User: A leucine on a helix of AsCystatin, from Austrelaps superbus, offers a greasy patch beside an exposed strand edge. How does my 64-residue minibinder meet that site?

Target: IPGGLSPRSVTDPDVQEAAEFAVQEYNALSANAYYYKQLRIVEAQSQVVTGAKYYLTMELMKTKCAKTTGKPKVYKEIQNCELPPKAQQEKLTCRFQVWSCPWLQKIELTKMSCN

Starting binder: GSVVIPLSRKALERFGLDPDNARYRVVYDKQGNAVVYVVTKKGRRLKFVFAKDGTLVEMELDPQ

Computed backbone of the complex, before any changes:
Amino acid sequence: IPGGLSPRSVTDPDVQEAAEFAVQEYNALSANAYYYKQLRIVEAQSQVVTGAKYYLTMELMKTKCAKTTGKPKVYKEIQNCELPPKAQQEKLTCRFQVWSCPWLQKIELTKMSCN
Amino acid sequence: GSVVIPLSRKALERFGLDPDNARYRVVYDKQGNAVVYVVTKKGRRLKFVFAKDGTLVEMELDPQ
Repeated sequence: IPGGLSPRSVTDPDVQEAAEFAVQEYNALSANAYYYKQLRIVEAQSQVVTGAKYYLTMELMKTKCAKTTGKPKVYKEIQNCELPPKAQQEKLTCRFQVWSCPWLQKIELTKMSCN
Repeated sequence: GSVVIPLSRKALERFGLDPDNARYRVVYDKQGNAVVYVVTKKGRRLKFVFAKDGTLVEMELDPQ
């Protein structure tokens, strides 16, 4: 049974883990030729469900790392990507909903939107 | 020509979808974004919205 939304610290390890997952999923699903990396978590909330549902507002930035046909980059590799010069920077503000149920060994991006 | 779906096989599998059995419907909005609806035989539904450059701008699992 869902409860209300509870504010969460952006430095909370569970929030950081959900954010890392959201960044990896975003890049896996997006058809843009370049990886987008996390700049910051603007806001985090959670909801008690079976497991937990995280609501994350994040800023992402297009990087100079092009996607290849090989092994996709993981979060730490994405975060190491260089940014283009400021005149070419393309920032997104995105809202992610991430469902985590560790005892089912599941984590899932259930909804997102970016501007 | 055929409709190009920007979703990879791996991307669909991350949601537990079988790309060989999923049904696709694509419509374009006023901005030229590709709005992609996917339905599997088990009734799992996904909505994706891609900008012209392939950037994912919206996704929802089991939308209304």

Reply: All structures and outcomes here are computed predictions, not measurements, and real binding may differ. That leucine, target L29, touches binder F15, F48 and L56. The binder's fourth strand pairs with the target's edge, V57, M59 and L61 making backbone hydrogen bonds to target C114, M112 and T110. Each candidate is made from the parent, the best design so far.

User: Binder A11 grazes target A28 and L29, loop residue G54 bonds to the backbone of target A31 and N32, and E60 salt-bridges target K111. Does A11W+G54T+E60Y leave affinity intact?

Reply: Not quite: predicted affinity drops slightly. W11 packs against target L29 and T54 adds hydrogen bonds, but Y60 cannot form the salt bridge, and F48 leaves target L29. The losses may just outweigh the gains.

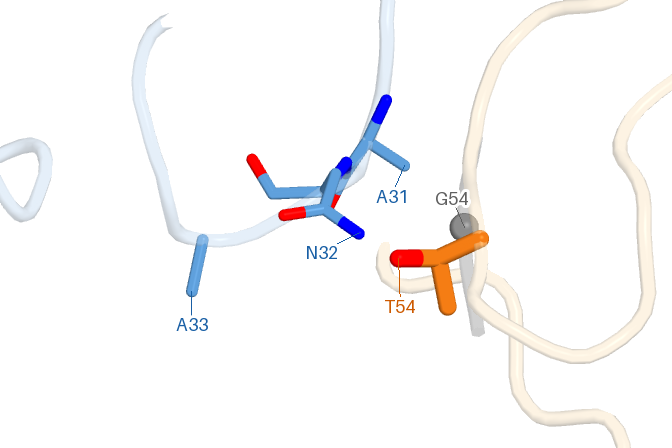
G54T beside target A31, N32 and A33, with the old side chain gray, the new one orange and target residues blue. Only one of the repeated predictions is pictured each time, with dashes for its possible hydrogen bonds; the discussion ignores those that don't recur across predictions.

User: Binder R14 and R44 salt-bridge target E25 and E108, while L56 nestles among target Y26, L29, S30 and M112. Would R14D+R44Y+L56G bind better or worse than the parent?

Reply: Far worse, by prediction, and no reliable pose emerges. Removing both positive charges, placing an acid near target E25 and deleting a well-packed leucine side chain could each contribute.

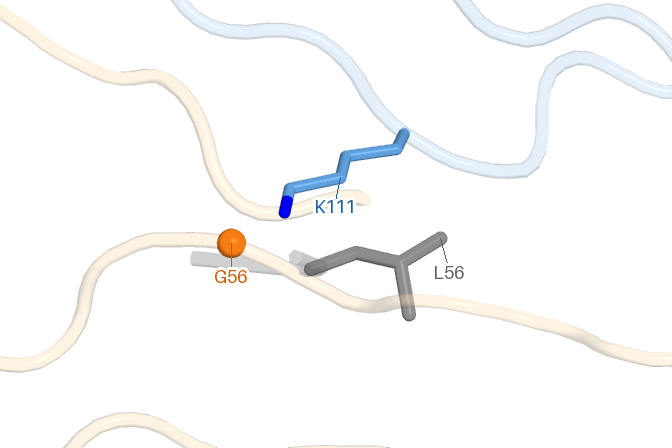
L56G with target K111, the old binder overlaid on the new pose.

User: Binder D53 and T55 hydrogen-bond to target N32, and L61 rests against target E108 and T110. Does D53Y+T55Q+L61Y give better affinity?

Reply: No, poorer affinity is predicted. Y61 keeps the leucine's contacts, but Y53 and Q55 only brush target N32, and E60 loses its salt bridge. Short polar side chains probably fit this loop better.

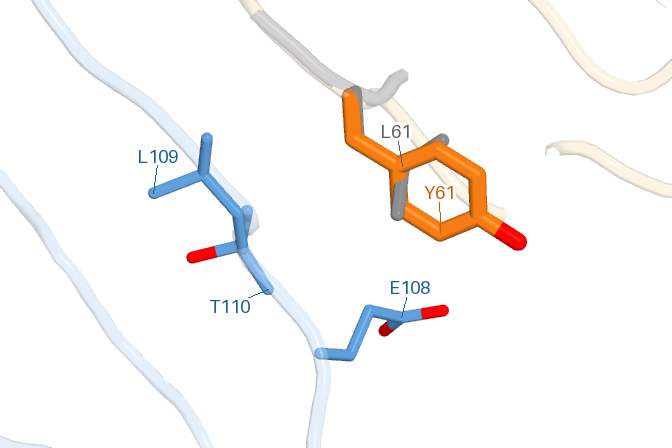
L61Y beside target E108, L109 and T110.

User: Binder F15 touches target L29, F50 touches target A31, and M59 lies across target L109 through M112. Predict the effect of F15W+F50K+M59K on complex formation.

Reply: It is predicted to be strongly disfavoured, with no dependable placement of the binder. Putting lysines at two hydrophobic contacts is a likely cause, though the bulkier tryptophan may also interfere.

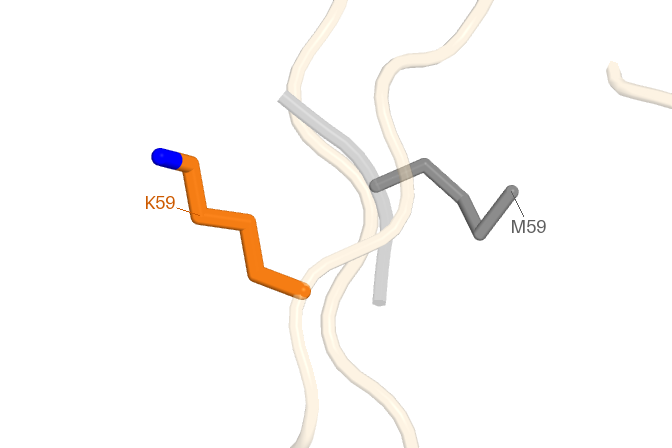
M59K, with the old binder overlaid on the new pose and no target residue close enough to draw.

User: Binder A11 skims the target helix, D53 bonds to target N32 near the like-charged target E90, and M59 lies along the target strand. Does A11F+D53K+M59D leave affinity intact?

Reply: No, predicted affinity falls sharply, and the pose is too uncertain to read. Any relief of repulsion at 53 is probably outweighed by putting aspartate where methionine packs.

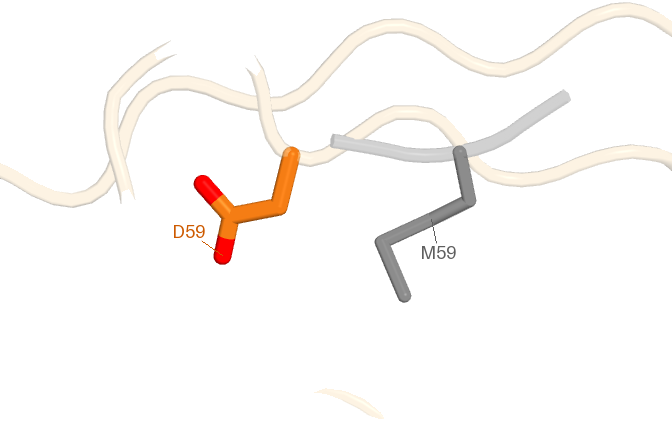
M59D, with the old binder superposed on the new pose and no target residue within drawing range.

User: Binder P6, in the helix, only grazes target A31; D18 in a loop and V38 in the second strand have no lasting target contact. Would P6E+D18S+V38A bind better or worse?

Reply: Better, the prediction says, so this becomes the parent. None of the new residues holds on to the target, while R14 gains contact with target L29 and F48 loses it. These contacts do not explain the improvement.

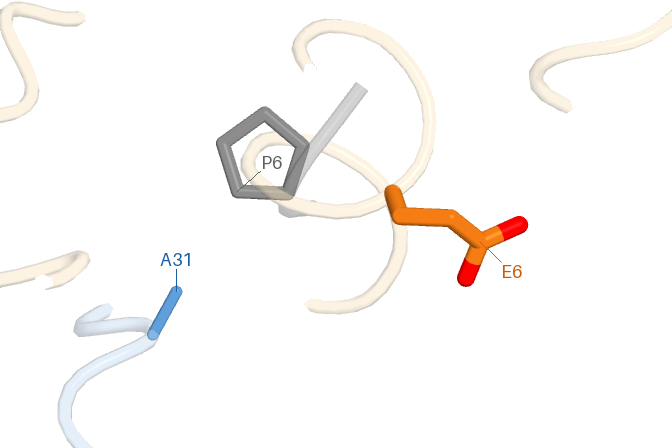
P6E near target A31.

User: Binder A11 now rests on target L29, and M59 on target L109, T110 and M112. Does A11F+M59W give better affinity than this parent?

Reply: No, much poorer affinity is expected. Both rings touch target L29, and W59 keeps the strand contacts, but the pose shifts. R14 loses its salt bridge to target E25 and D53 its bond to target N32, suggesting that the added bulk displaces the binder.

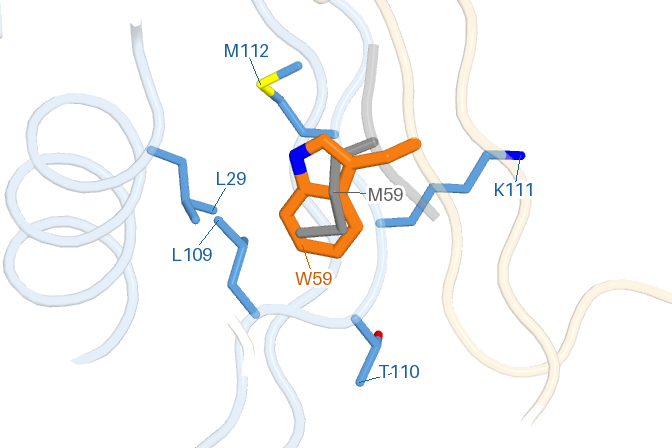
M59W among target L29, L109, T110, K111 and M112.

User: Binder A11 meets target L29, F48 just reaches it, and L61 sits against target E108 and T110. What does A11I+F48M+L61Y do to complex formation?

Reply: It is predicted to be disfavoured. Y61 preserves the strand contacts, but neither I11 nor M48 steadily touches the target, and R14 leaves target A28. Looser packing against the target helix may be responsible.

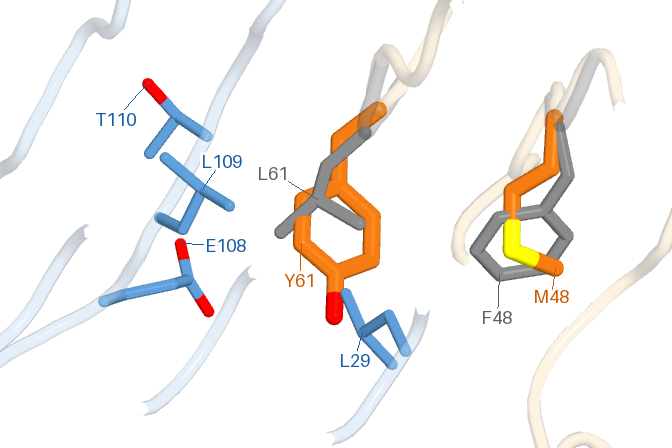
L61Y and F48M with target L29, E108, L109 and T110.

User: Binder Y28, in the first strand, has no stable target contact, while L61 leans on target E108 and T110. Does Y28H+L61I leave affinity intact?

Reply: Predicted affinity actually rises slightly, and both mutations carry forward. I61 keeps the same packing and backbone bond. Isoleucine's preference for strands may help, though its effect cannot be separated from that of Y28H.

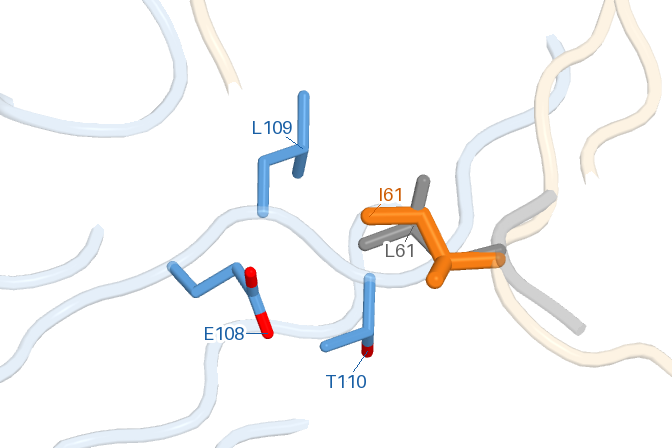
L61I against target E108, L109 and T110.

User: Binder strand residues V27 and T40 and loop residue A51 all lack steady target contacts. Would V27T+T40V+A51K bind better or worse?

Reply: Worse, as modelled. The new residues also stay off the target. Elsewhere, F15 leaves target E108, M59 leaves target K111 and D53 nears target E90, although R44 gains a salt bridge. The effect appears indirect.

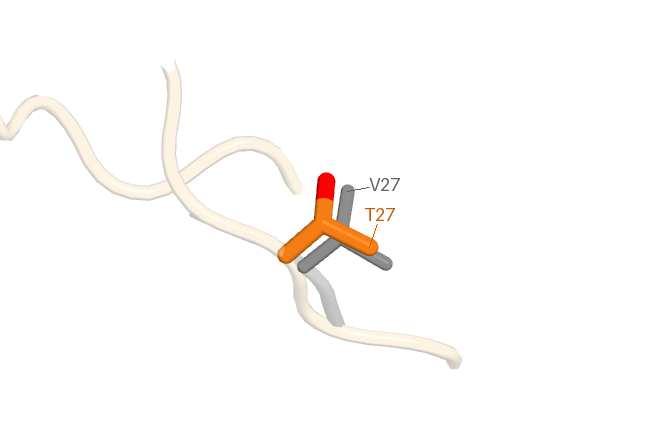
V27T, with no target residue near enough to show.

User: Binder R14 salt-bridges target E25, I61 contacts target E108 and T110, and P63 stays off the target. Does R14K+I61Q+P63I give better affinity?

Reply: No, computed affinity is poorer. K14 keeps the salt bridge and I63 remains unengaged. Q61 bonds to the backbone of target L109 but stops packing against target E108, so a polar side chain may be a poor trade here.

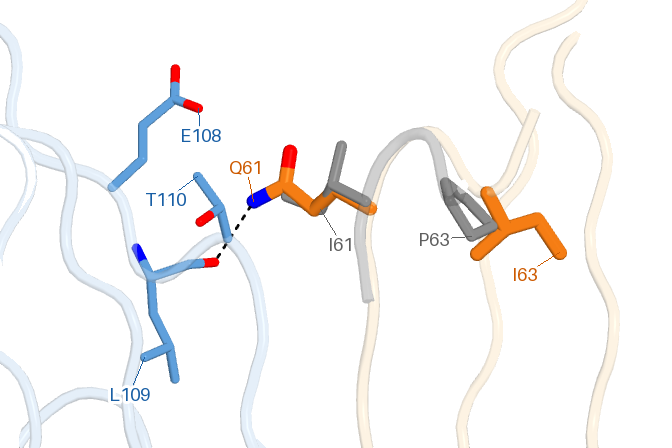
I61Q and P63I with target E108, L109 and T110.

User: Binder F15 touches target L29 and E108, G54 bonds to target A31 and N32, and I61 meets target E108 and T110. Predict how F15L+G54I+I61L affects complex formation.

Reply: It is predicted to be heavily disfavoured. I54 loses the glycine's backbone bonds, neighbouring T55 and L56 lose hydrogen bonds too, and neither new leucine packs against target E108. Isoleucine may distort the loop, although threonine at 54 keeps the backbone bonds.

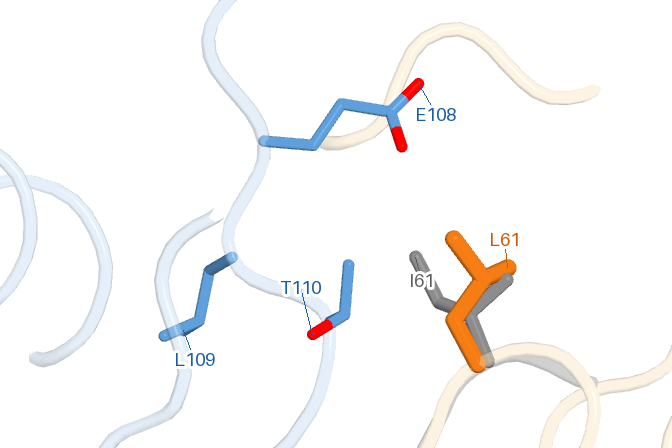
I61L beside target E108, L109 and T110.

User: Binder M59 and I61 together cover target E108 through M112. Does M59E+I61Y leave affinity intact?

Reply: No, predicted affinity drops steeply, with no trustworthy pose. Earlier candidates with Y61 still dock, which casts suspicion on the charged glutamate replacing methionine.

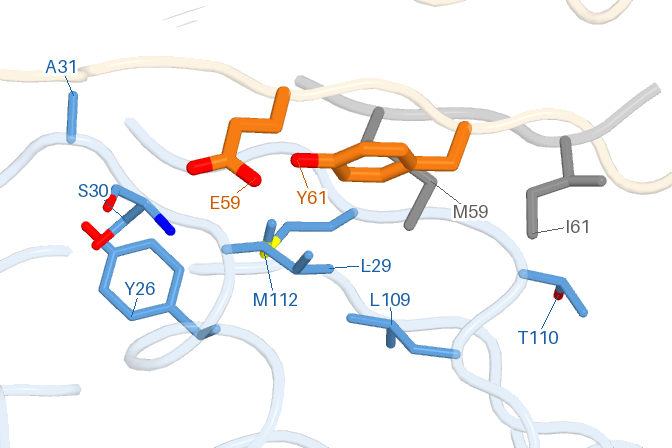
M59E and I61Y with target Y26, L29, S30, A31, L109, T110 and M112.

User: Binder F15 contacts target L29 and E108, A51 has no steady partner, and I61 contacts target E108 and T110. Would F15L+A51K+I61L bind better or worse?

Reply: Far worse is the prediction. L61 retains the contacts and K51 makes none, but L15 scarcely reaches target L29, and M59 slips off target T110. Thinner packing may contribute, though it hardly explains so large a loss.

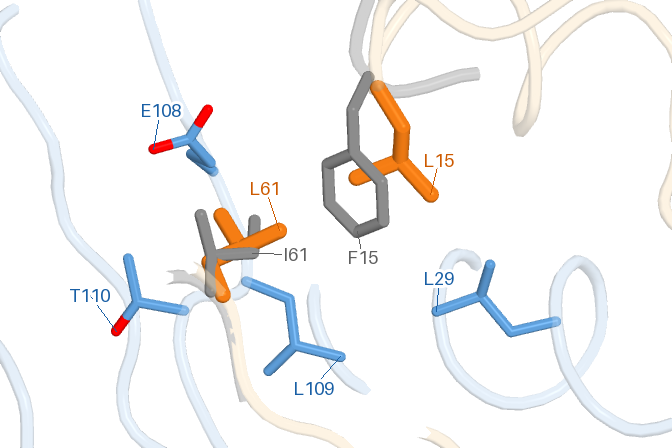
I61L and F15L with target L29, E108, L109 and T110.

User: Binder V57 pairs with target C114, M59 spans target L109 through M112, and E60 salt-bridges target K111. Does V57M+M59K+E60D give better affinity?

Reply: No, far poorer affinity is predicted. The backbone bonds and salt bridge survive, and M57 adds packing against target C114. However, K59 brings a charge against target L29 and M112, which is probably costly, and F15 loses target L29.

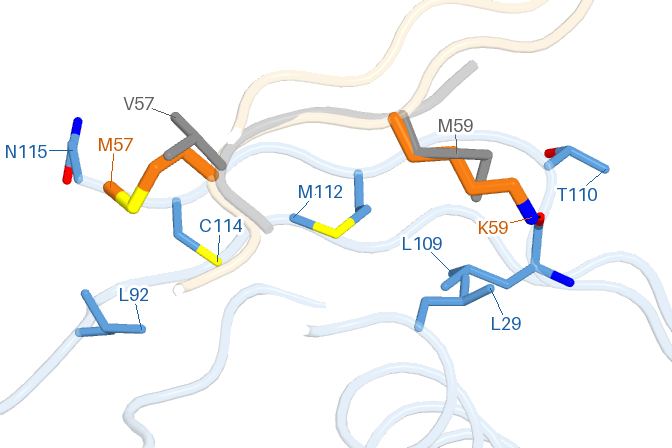
M59K and V57M with target L29, L92, L109, T110, M112, C114 and N115.

User: Binder T55 hydrogen-bonds to target N32, M59 lines the target strand, and E60 pairs with target K111. How does T55H+M59I+E60Y affect complex formation?

Reply: It is predicted to be strongly disfavoured. H55 loses the hydrogen bond and Y60 the salt bridge, while I59 touches target L29 but no longer packs along the strand. A branched side chain may lack methionine's reach, though all three mutations could matter.

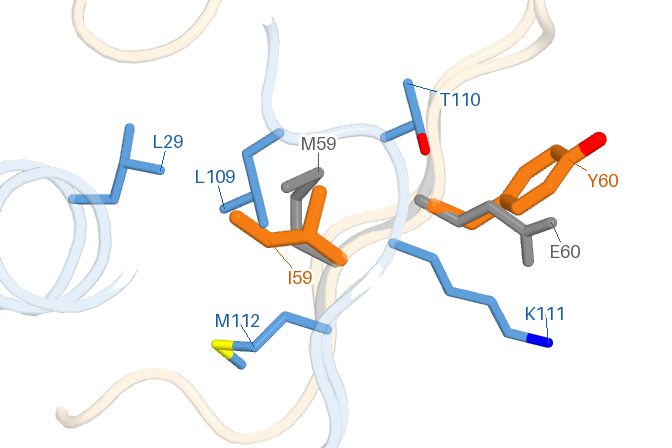
M59I and E60Y with target L29, L109, T110, K111 and M112.

User: Binder R14 salt-bridges target E25 and touches target A28, F15 meets target L29 and E108, and T40 has no steady contact. Does R14H+F15L+T40V leave affinity intact?

Reply: Predicted affinity in fact increases slightly, making this the parent. H14 hydrogen-bonds to target E25 and lies against target E25, A28 and L29; L15 keeps target L29, and V40 stays clear. F15L and T40V also occur in poorer candidates, so histidine's fit may be what helps, but no variant isolates it.

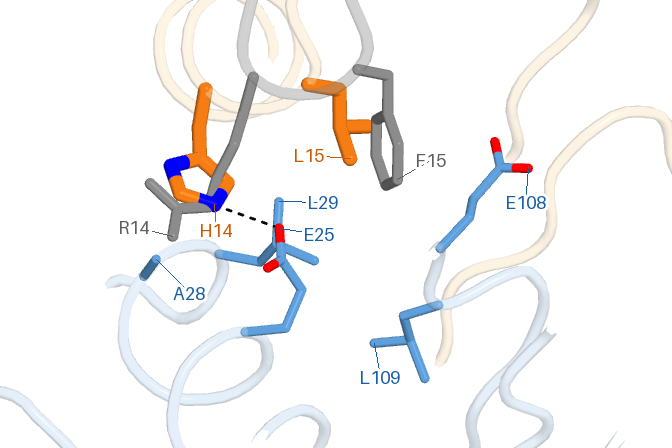
R14H and F15L with target E25, A28, L29, E108 and L109.

User: Which design is best overall?

Reply: The one carrying P6E+R14H+F15L+D18S+Y28H+V38A+T40V+L61I, which is predicted to bind far better than the start.

Final binder: GSVVIELSRKALEHLGLSPDNARYRVVHDKQGNAVVYAVVKKGRRLKFVFAKDGTLVEMEIDPQ

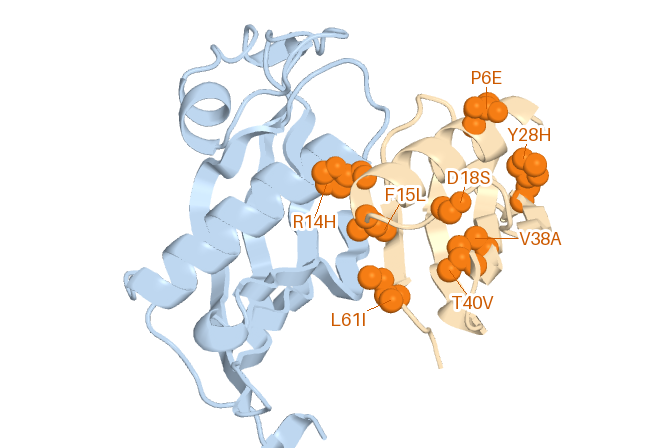
The final complex, with the target pale blue, the binder pale orange and side chains that differ from the start as orange spheres.

User: What does this target want from a binder?

Reply: The predictions favour a strand whose positions 57, 59 and 61 pair with the target's edge. They prefer flexible, uncharged methionine at 59, an acid at 60 facing target K111, and an aliphatic residue at 61, perhaps best isoleucine. In the preceding loop, they favour short polar D53 and T55 for target N32, glycine at 54, and leucine at 56 against target L29 and M112. On the binder helix, they favour a hydrogen-bond donor at 14 for target E25 and a hydrophobic residue at 15 for target L29.

Because the mutations come in groups, these preferences are inferences. The most consistent warning concerns M59: every candidate replacing it, whether with a charged, branched or bulky residue, is predicted to bind far worse. The predictions also argue against large side chains at 53 to 55, tyrosine or glutamine at 61, and extra bulk at 11.